# Tuning a minibinder against a Pasteurella SMI1-KNR4 protein

The starting design is a helical minibinder of 93 residues, modelled against an SMI1-KNR4 cell-wall protein from Pasteurella. Every structure and outcome here comes from computation, and none from a laboratory measurement.

Target sequence: MIHFKKNTGVKPASKEHIALVEQEVELTFTQEYLDFMAQNNGGEPIEKFFTLGDNEKVVERFLSFVDDYKENPLGWYDVAIVFNQIFDRLNEHLCPFAVCFGGDFLCFDFENTDDPRIVLWLHEESDEDKPYIVYVAENFKAFLSMLRA

Starting binder: RKTRRILKRLKKEAKEVFKELGVDLSDVDLAFIMLALSRAYLAKVKGFFDADLAEKEIDDELEDLGEKFGLSDDEVEEAREELFDLIEEVAKE

Predicted starting complex, target first:
């Protein structure tokens, strides 16, 4: 369903790196998300537009699990690297999985659930202890269904 | 959460270590050293990684940052000592 621009993704991730990320964020990724990432470990989607209220948003890329993050030029799109940049301005139970043009992040929101809803974390409106998020979709599958080319 | 509080402390104190050396790390530079620090912490408290490998990753990041910002060998060693002391301290919590 989601197609990626050629050569924008990362090679398949190791289970060891994914496990580290889960330990660091203290969350367990859903099998649906992990299966999606096993097919394409991040990258620039062709279906990149979605509507949020009266606004059109543009996904820049899905983040990746980048085993060789120090050597890979895409290492700064690693899920853990991005989490380490912004976690102090996120609600607890949030984990970023994609970035939009403009610097806002799509996040899983695991508050009181193992089946996370999807929210958009607005970086310019957020501060330490005052994060600002907007509801996007009830789950990852629903979010992917919103995307159009 | 306990891990999130530790990570917040690691991030804040790591930034201060470099600030004391006259270096204001960018968010990206800080995120890379933070991944090395979090791995070292997790190796000590949960045993997920080889602790020696995690410490080598910190050393590699320090070498890169030292070269990038023109730090002396003594300044890099000072940062190293402070970061390893920090990891030992937070691992006891």
């Amino acid at each position: 369903m989601i197609h990626f621009k050629k050569n924008t993704g990362v090679k398949p991730a190791s289970k060891e790196h994914i496990a580290l990320v889960e330990q660091e964020v203290e969350l367990t990724f859903t099998q649906e998300y992990l299966d999606f990432m096993a097919q394409n470990n991040g990258g620039e989607p062709i279906e990149k537009f979605f509507t949020l209220g009266d606004n059109e948003k543009v996904v820049e890329r899905f983040l990746s699990f980048v085993d060789d993050y120090k050597e890979n030029p895409l290492g700064w799109y690693d899920v853990a690297i991005v989490f380490n940049q912004i976690f102090d301005r996120l609600n607890e139970h949030l984990c970023p999985f994609a970035v939009c043009f403009g610097g806002d992040f799509l996040c899983f929101d695991f508050e009181n659930t193992d089946d996370p809803r999807i929210v958009l974390w607005l970086h310019e409106e957020s501060d330490e202890d005052k994060p600002y998020i907007v509801y996007v979709a009830e789950n990852f599958k629903a979010f992917l269904s919103m995307l159009r080319a | 959460r306990k891990t999130r509080r530790i990570l917040k402390r690691l991030k804040k104190e790591a930034k201060e270590v470099f600030k004391e050396l006259g270096v204001d790390l960018s968010d990206v530079d800080l995120a890379f050293i933070m991944l090395a620090l979090s791995r070292a912490y997790l190796a000590k408290v949960k045993g997920f990684f080889d602790a020696d490998l995690a410490e080598k990753e910190i050393d590699d990041e320090l070498e890169d940052l030292g070269e990038k910002f023109g730090l002396s060998d003594d300044e890099v060693e000072e940062a190293r000592e402070e970061l390893f002391d920090l990891i030992e301290e937070v691992a006891k919590e």

The binder's first helix lays Arg4, Leu7, Lys8 and Lys11 against target Phe87, and Lys11 also forms a salt bridge with target Asp88. The second helix covers target Tyr69, Trp76, Ile81 and Asn84. In the following loop, binder Phe48 and Phe49 rest on target Gln23 and Leu20, while acidic residues on the third helix pair with target Lys70.

Each trial modifies the best design so far, called the template, and is compared with it. Substitutions come in pairs, so their individual roles can only be inferred.

## 1. Ala31Ser + Glu57Val

The predicted effect of Ala31Ser + Glu57Val is negative. On the second helix, Ala31 fits against target Asn84 and Gln85, whereas serine only grazes them, and binder Lys11 loses its hydrogen bond to the Asn84 backbone. On the third helix, valine gives up Glu57's faint contact with target Tyr69 and Lys70. Position 31 may suit a plain methyl group better than a polar one.

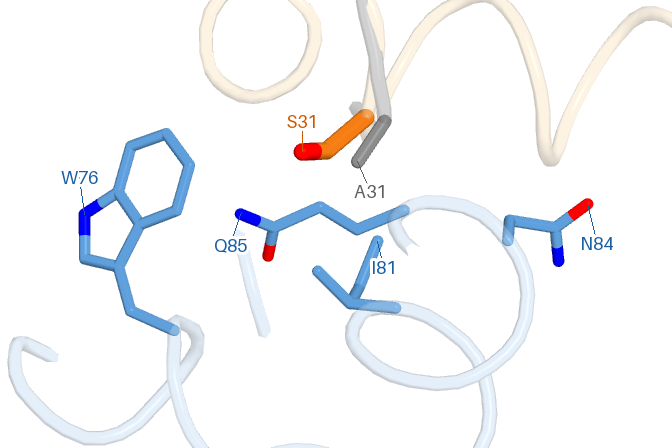
Ala31Ser, with the old side chain in gray, the new one in orange, and target Trp76, Ile81, Asn84 and Gln85 in blue. Here and below, any dashes link polar atoms that lie close in one sampled model; the text goes by what most predictions agree on, which may be fewer bonds.

## 2. Leu7Gln + Met34Ser

With Leu7Gln + Met34Ser, the design is predicted to bind far better. Leu7 lies against target Glu24 and Phe87; glutamine keeps the Phe87 contact and hydrogen-bonds to both the side chain and backbone of Glu24. On the second helix, serine preserves Met34's contact with target Asn84 and adds a hydrogen bond to it.

Both changes give a polar target residue a polar partner, which plausibly repays the cost of shielding it from water. Binder Arg39 also gains a hydrogen bond to target Tyr69. This variant becomes the template.

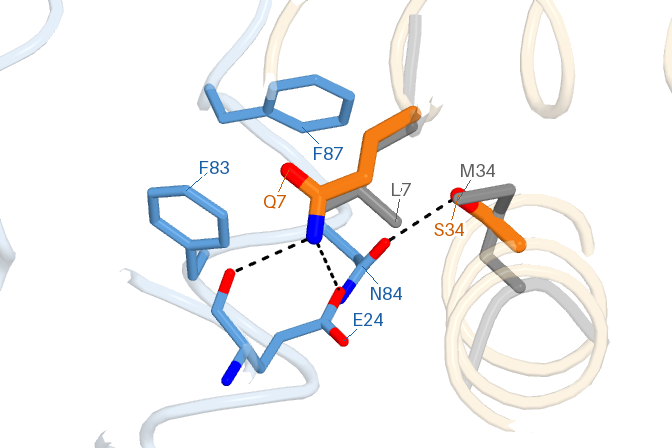
Leu7Gln and Met34Ser with target Glu24, Phe83, Asn84 and Phe87.

## 3. Arg4Lys + Ala31Asn

Arg4Lys + Ala31Asn is expected to hurt greatly. Arg4 spreads across target Phe83, Phe87 and Glu92 and bonds to the backbone of Asn91 and Glu92. Lysine retains the charge, but packs only against Phe87 and bonds to other backbone groups. Asn31 trades packing against target Asn84 for a hydrogen bond, and binder Lys11 loses its salt bridge. Conserving a charge does not necessarily conserve a fit.

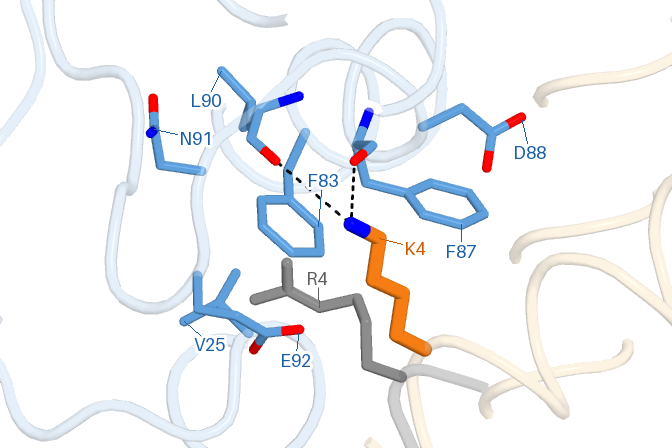
Arg4Lys with target Phe83, Phe87, Leu90, Asn91 and Glu92.

## 4. Arg4Tyr + Ser38Asn

Arg4Tyr + Ser38Asn is inferior by the score. Tyrosine still reaches target Phe87 and Glu92 but lacks arginine's packing against Phe83. On the second helix, Ser38 hydrogen-bonds to target Glu24, while asparagine bonds to target Asn84 instead. Binder Gln7 also releases the Glu24 side chain, so leaving that carboxylate short of partners may contribute.

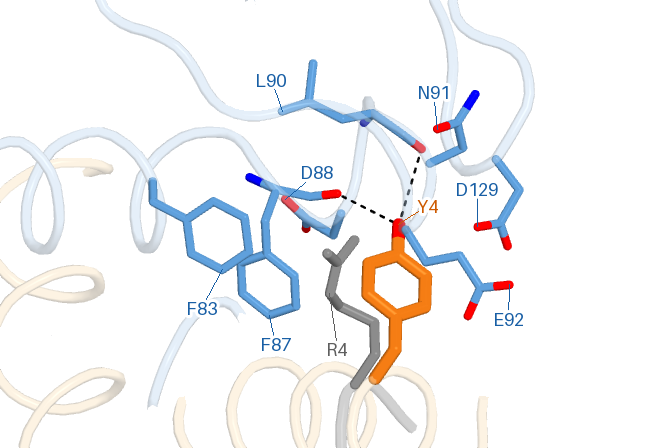
Arg4Tyr beside target Phe83, Phe87, Asn91 and Glu92.

## 5. Lys11Tyr + Asp60Glu

Lys11Tyr + Asp60Glu has a strongly negative predicted effect. In the template, Lys11 pairs with target Asp88 and bonds to the backbone of Asn84 and Gln85, while Asp60 on the third helix pairs with target Lys70. The variant cannot be placed reliably, so its contacts are unknown. Glutamate keeps its predecessor's charge and tyrosine does not, making position 11 the likelier cause.

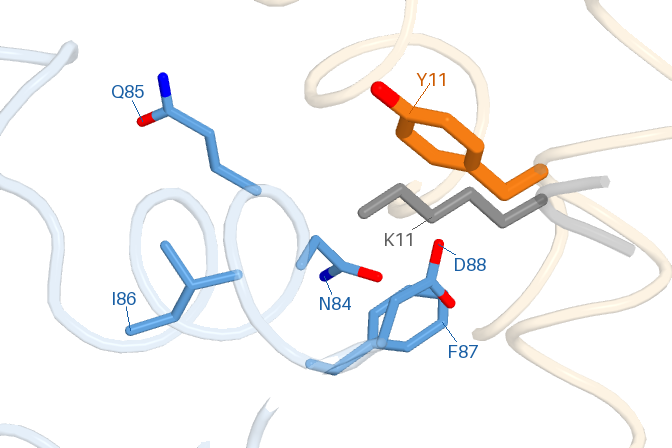
Lys11Tyr with target Asn84, Gln85, Phe87 and Asp88.

## 6. Ala31Gly + Ser34Leu

The Ala31Gly + Ser34Leu variant is predicted to bind much worse. Glycine removes the methyl group that meets target Asn84 and Gln85, and generally makes helices less stable. Leucine still touches Asn84 but cannot supply serine's hydrogen bond. Binder Lys11 also loses its bonds to the target backbone, suggesting that the disturbance spreads to the first helix.

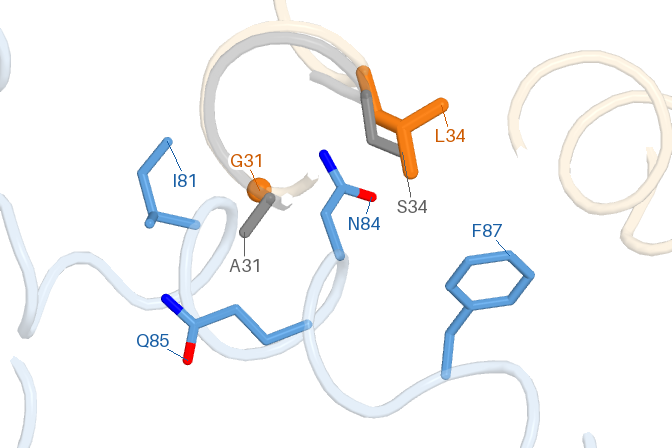
Ala31Gly and Ser34Leu with target Ile81, Asn84, Gln85 and Phe87.

## 7. Ser34His + Leu42Thr

By the score, Ser34His + Leu42Thr is far inferior. Histidine leans on target Asn84 and Phe87 without serine's hydrogen bond, and binder Gln7 loses its bonds to target Glu24. Farther along the second helix, threonine meets target Gln23 more closely than Leu42 does. Methionine, leucine and histidine all lack the Asn84 bond, which suggests that position 34 suits a small polar side chain.

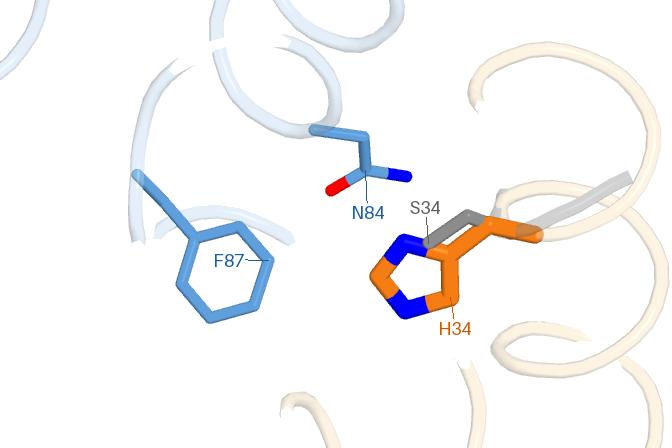
Ser34His beside target Asn84 and Phe87.

## 8. Lys11Arg + Phe32Ser

Lys11Arg + Phe32Ser is expected to hurt substantially. Arginine maintains the salt bridge to target Asp88, but gives up lysine's packing against Phe87 and its bond to the Gln85 backbone. On the second helix, Phe32 nestles among target Tyr69, Lys70, Trp76 and Ile81, a largely hydrophobic patch that serine scarcely reaches. Either loss could be responsible.

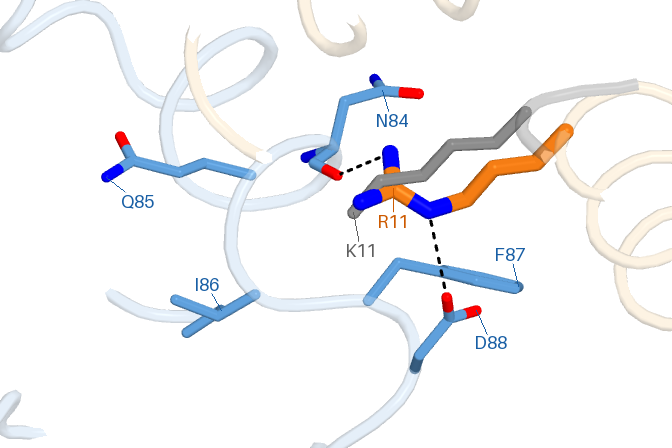
Lys11Arg with target Asn84, Gln85, Phe87 and Asp88.

## 9. Arg4Glu + Phe49Ala

For Arg4Glu + Phe49Ala, the predicted effect is large and negative. Glutamate keeps none of Arg4's contacts, perhaps because target Asp88 and Glu92 repel it. In the binder's loop, alanine is too short to cover target Leu20 as Phe49 does. Separate parts of the interface thus lose packing together.

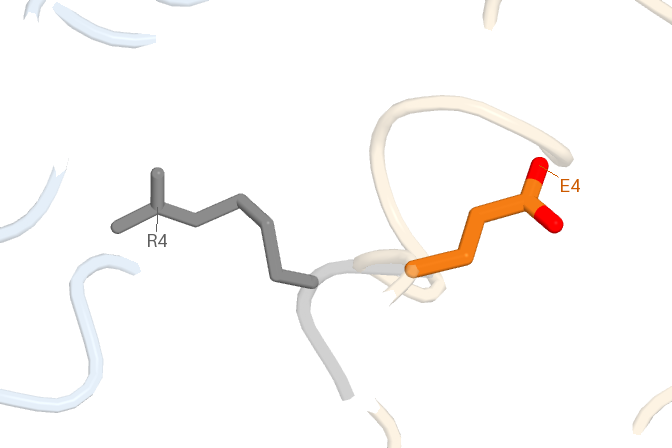
Arg4Glu, with the old binder laid onto the new pose and no target residue close enough to be drawn.

## 10. Leu35Val + Phe48Gln

Leu35Val + Phe48Gln is predicted to bind far worse. From the second helix, Leu35 spans target Glu24, Tyr69, Ala80 and Ile81; the shorter valine reaches just Ile81 and Asn84. Glutamine retains Phe48's contact with target Gln23. Binder Gln7, Ser34 and Ser38 all lose hydrogen bonds, so leucine's reach may help hold these polar neighbors in position.

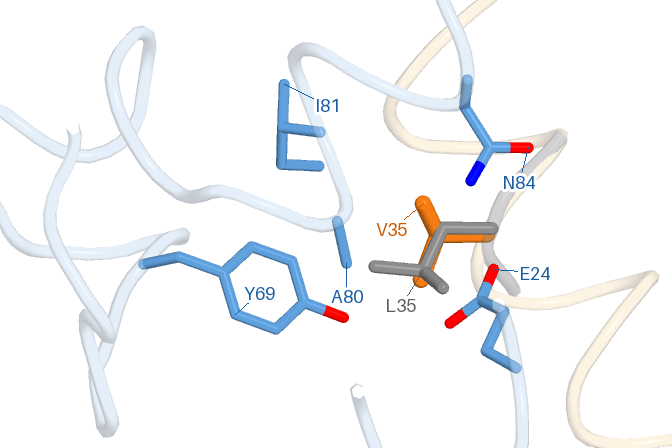
Leu35Val among target Glu24, Tyr69, Ala80, Ile81 and Asn84.

## 11. Asp27Arg + Val28Ile

The predicted effect of Asp27Arg + Val28Ile is about neutral, and the template stays. Both positions lie early in the second helix. Residue 27 only brushes target Gln85 with either charge, and isoleucine rests on target Trp76 as valine does. Even a charge reversal can apparently be tolerated where contact is marginal.

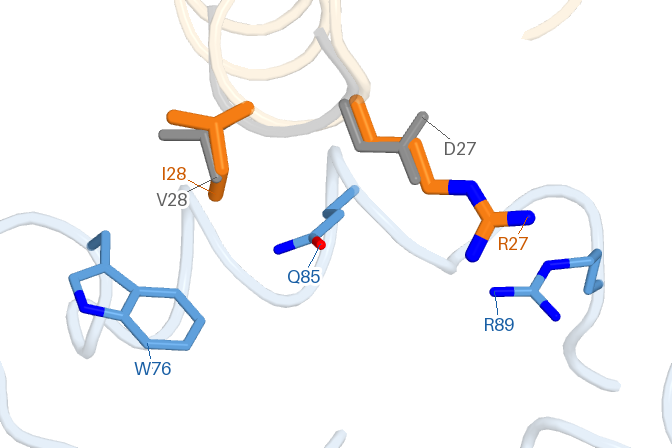
Asp27Arg and Val28Ile with target Trp76, Gln85 and Arg89.

## 12. Arg1Ser + Asp60Leu

Arg1Ser + Asp60Leu is expected to help. At the binder's N-terminus, serine keeps the backbone hydrogen bond to target Glu92 and exchanges arginine's packing there for a hydrogen bond to target Glu26. Leucine gives up Asp60's salt bridge with target Lys70, but binder Asp64 takes over that pairing. The gain may reflect a new bond combined with a compensated loss. Both substitutions enter the template.

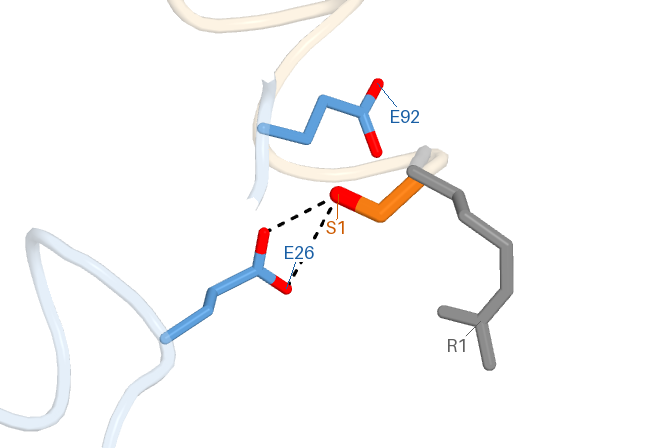
Arg1Ser with target Glu26 and Glu92.

## 13. Lys11Met + Lys46Gln

Lys11Met + Lys46Gln is far inferior to the new template by the score. No dependable bound arrangement emerges for this variant. Methionine resembles lysine in shape but lacks the charged tip that engages target Asp88 and the nearby backbone. Since Lys46, late in the second helix, only skims target Gln23, suspicion again falls on position 11.

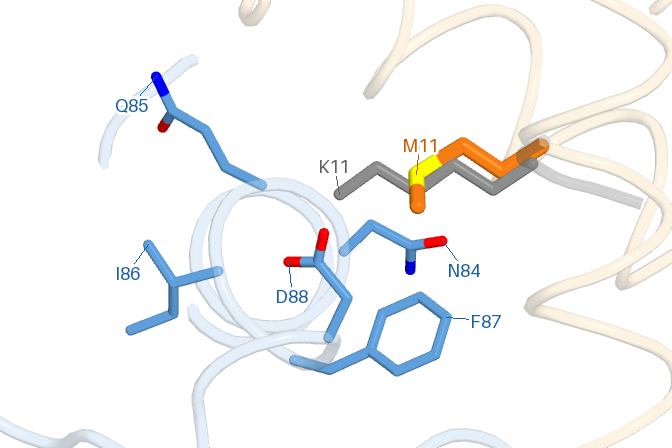
Lys11Met with target Asn84, Gln85, Phe87 and Asp88.

## 14. Ser38Arg + Phe48Glu

Ser38Arg + Phe48Glu has a sharply negative predicted effect. Although arginine could in principle pair with target Glu24, it merely lies against it, and serine's hydrogen bond disappears. In this template, Phe48 covers target Ala19, Leu20 and Gln23. Glutamate offers only a hydrogen bond to Gln23, probably a poor exchange for that nonpolar contact.

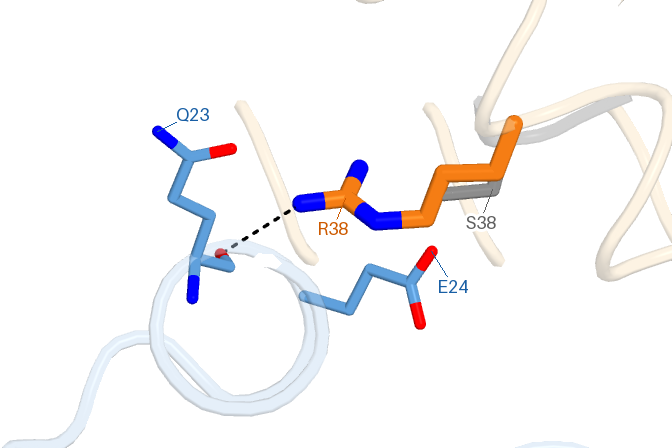
Ser38Arg beside target Gln23 and Glu24.

## 15. Phe48Trp + Glu61Arg

With Phe48Trp + Glu61Arg, the design is predicted to bind much worse. Tryptophan stays on target Leu20 and Gln23 but misses Ala19. On the third helix, arginine replaces Glu61's salt bridge to target Lys70 with a close approach of positive charges. Repulsion is a plausible contributor, though the larger ring may share the blame.

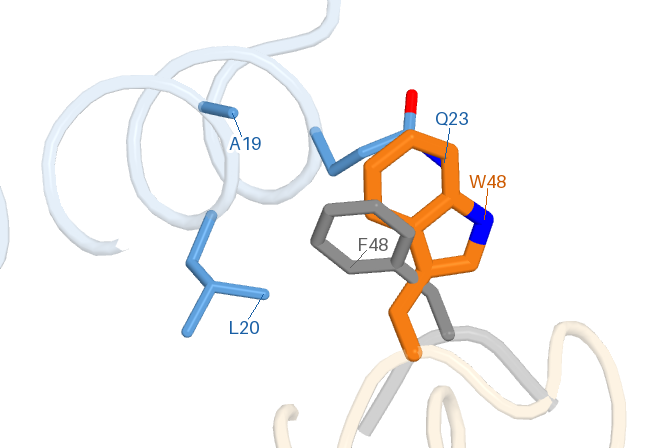
Phe48Trp with target Ala19, Leu20 and Gln23.

## The resulting design

The best design comes from trial 12 and carries Arg1Ser + Leu7Gln + Met34Ser + Asp60Leu. It is predicted to bind far better than the start, and its interface is modelled with confidence.

Final binder: SKTRRIQKRLKKEAKEVFKELGVDLSDVDLAFISLALSRAYLAKVKGFFDADLAEKEIDLELEDLGEKFGLSDDEVEEAREELFDLIEEVAKE

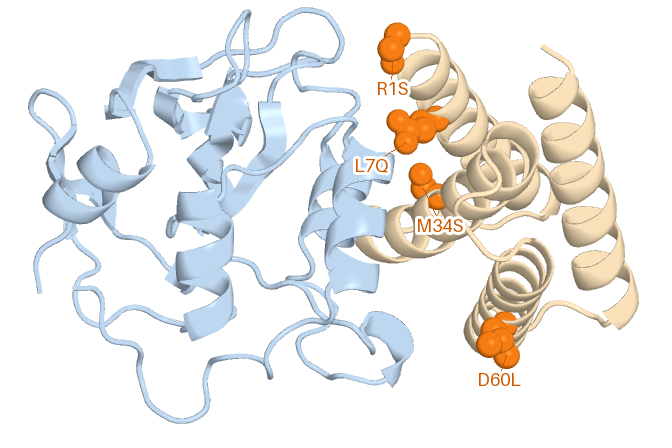
The final complex, with the target in pale blue, the binder in pale orange and side chains that differ from the start as orange spheres.

## What this target wants from a binder

The predictions favor neutral hydrogen-bonding partners for the target's polar residues: binder Gln7 and Ser38 for Glu24, Ser34 for Asn84, and Ser1 and Thr3 for Glu26. They also favor complementary charges, with binder Arg4 and Lys11 along the acidic target loop around Phe87, and binder Glu61 and Asp64 facing target Lys70.

Nonpolar side chains appear to work best when sized to their sites. That means a small Ala31 against target Asn84 and Gln85, Phe32 and Leu35 over target Tyr69 and Ile81, and Phe48 and Phe49 over target Leu20.

Within the limits of paired substitutions, the predictions argue against replacing binder Arg4, Lys11 or Ala31 even with close relatives, enlarging Ser34 or Ser38, shrinking the hydrophobic anchors, or placing a positive charge beside target Lys70.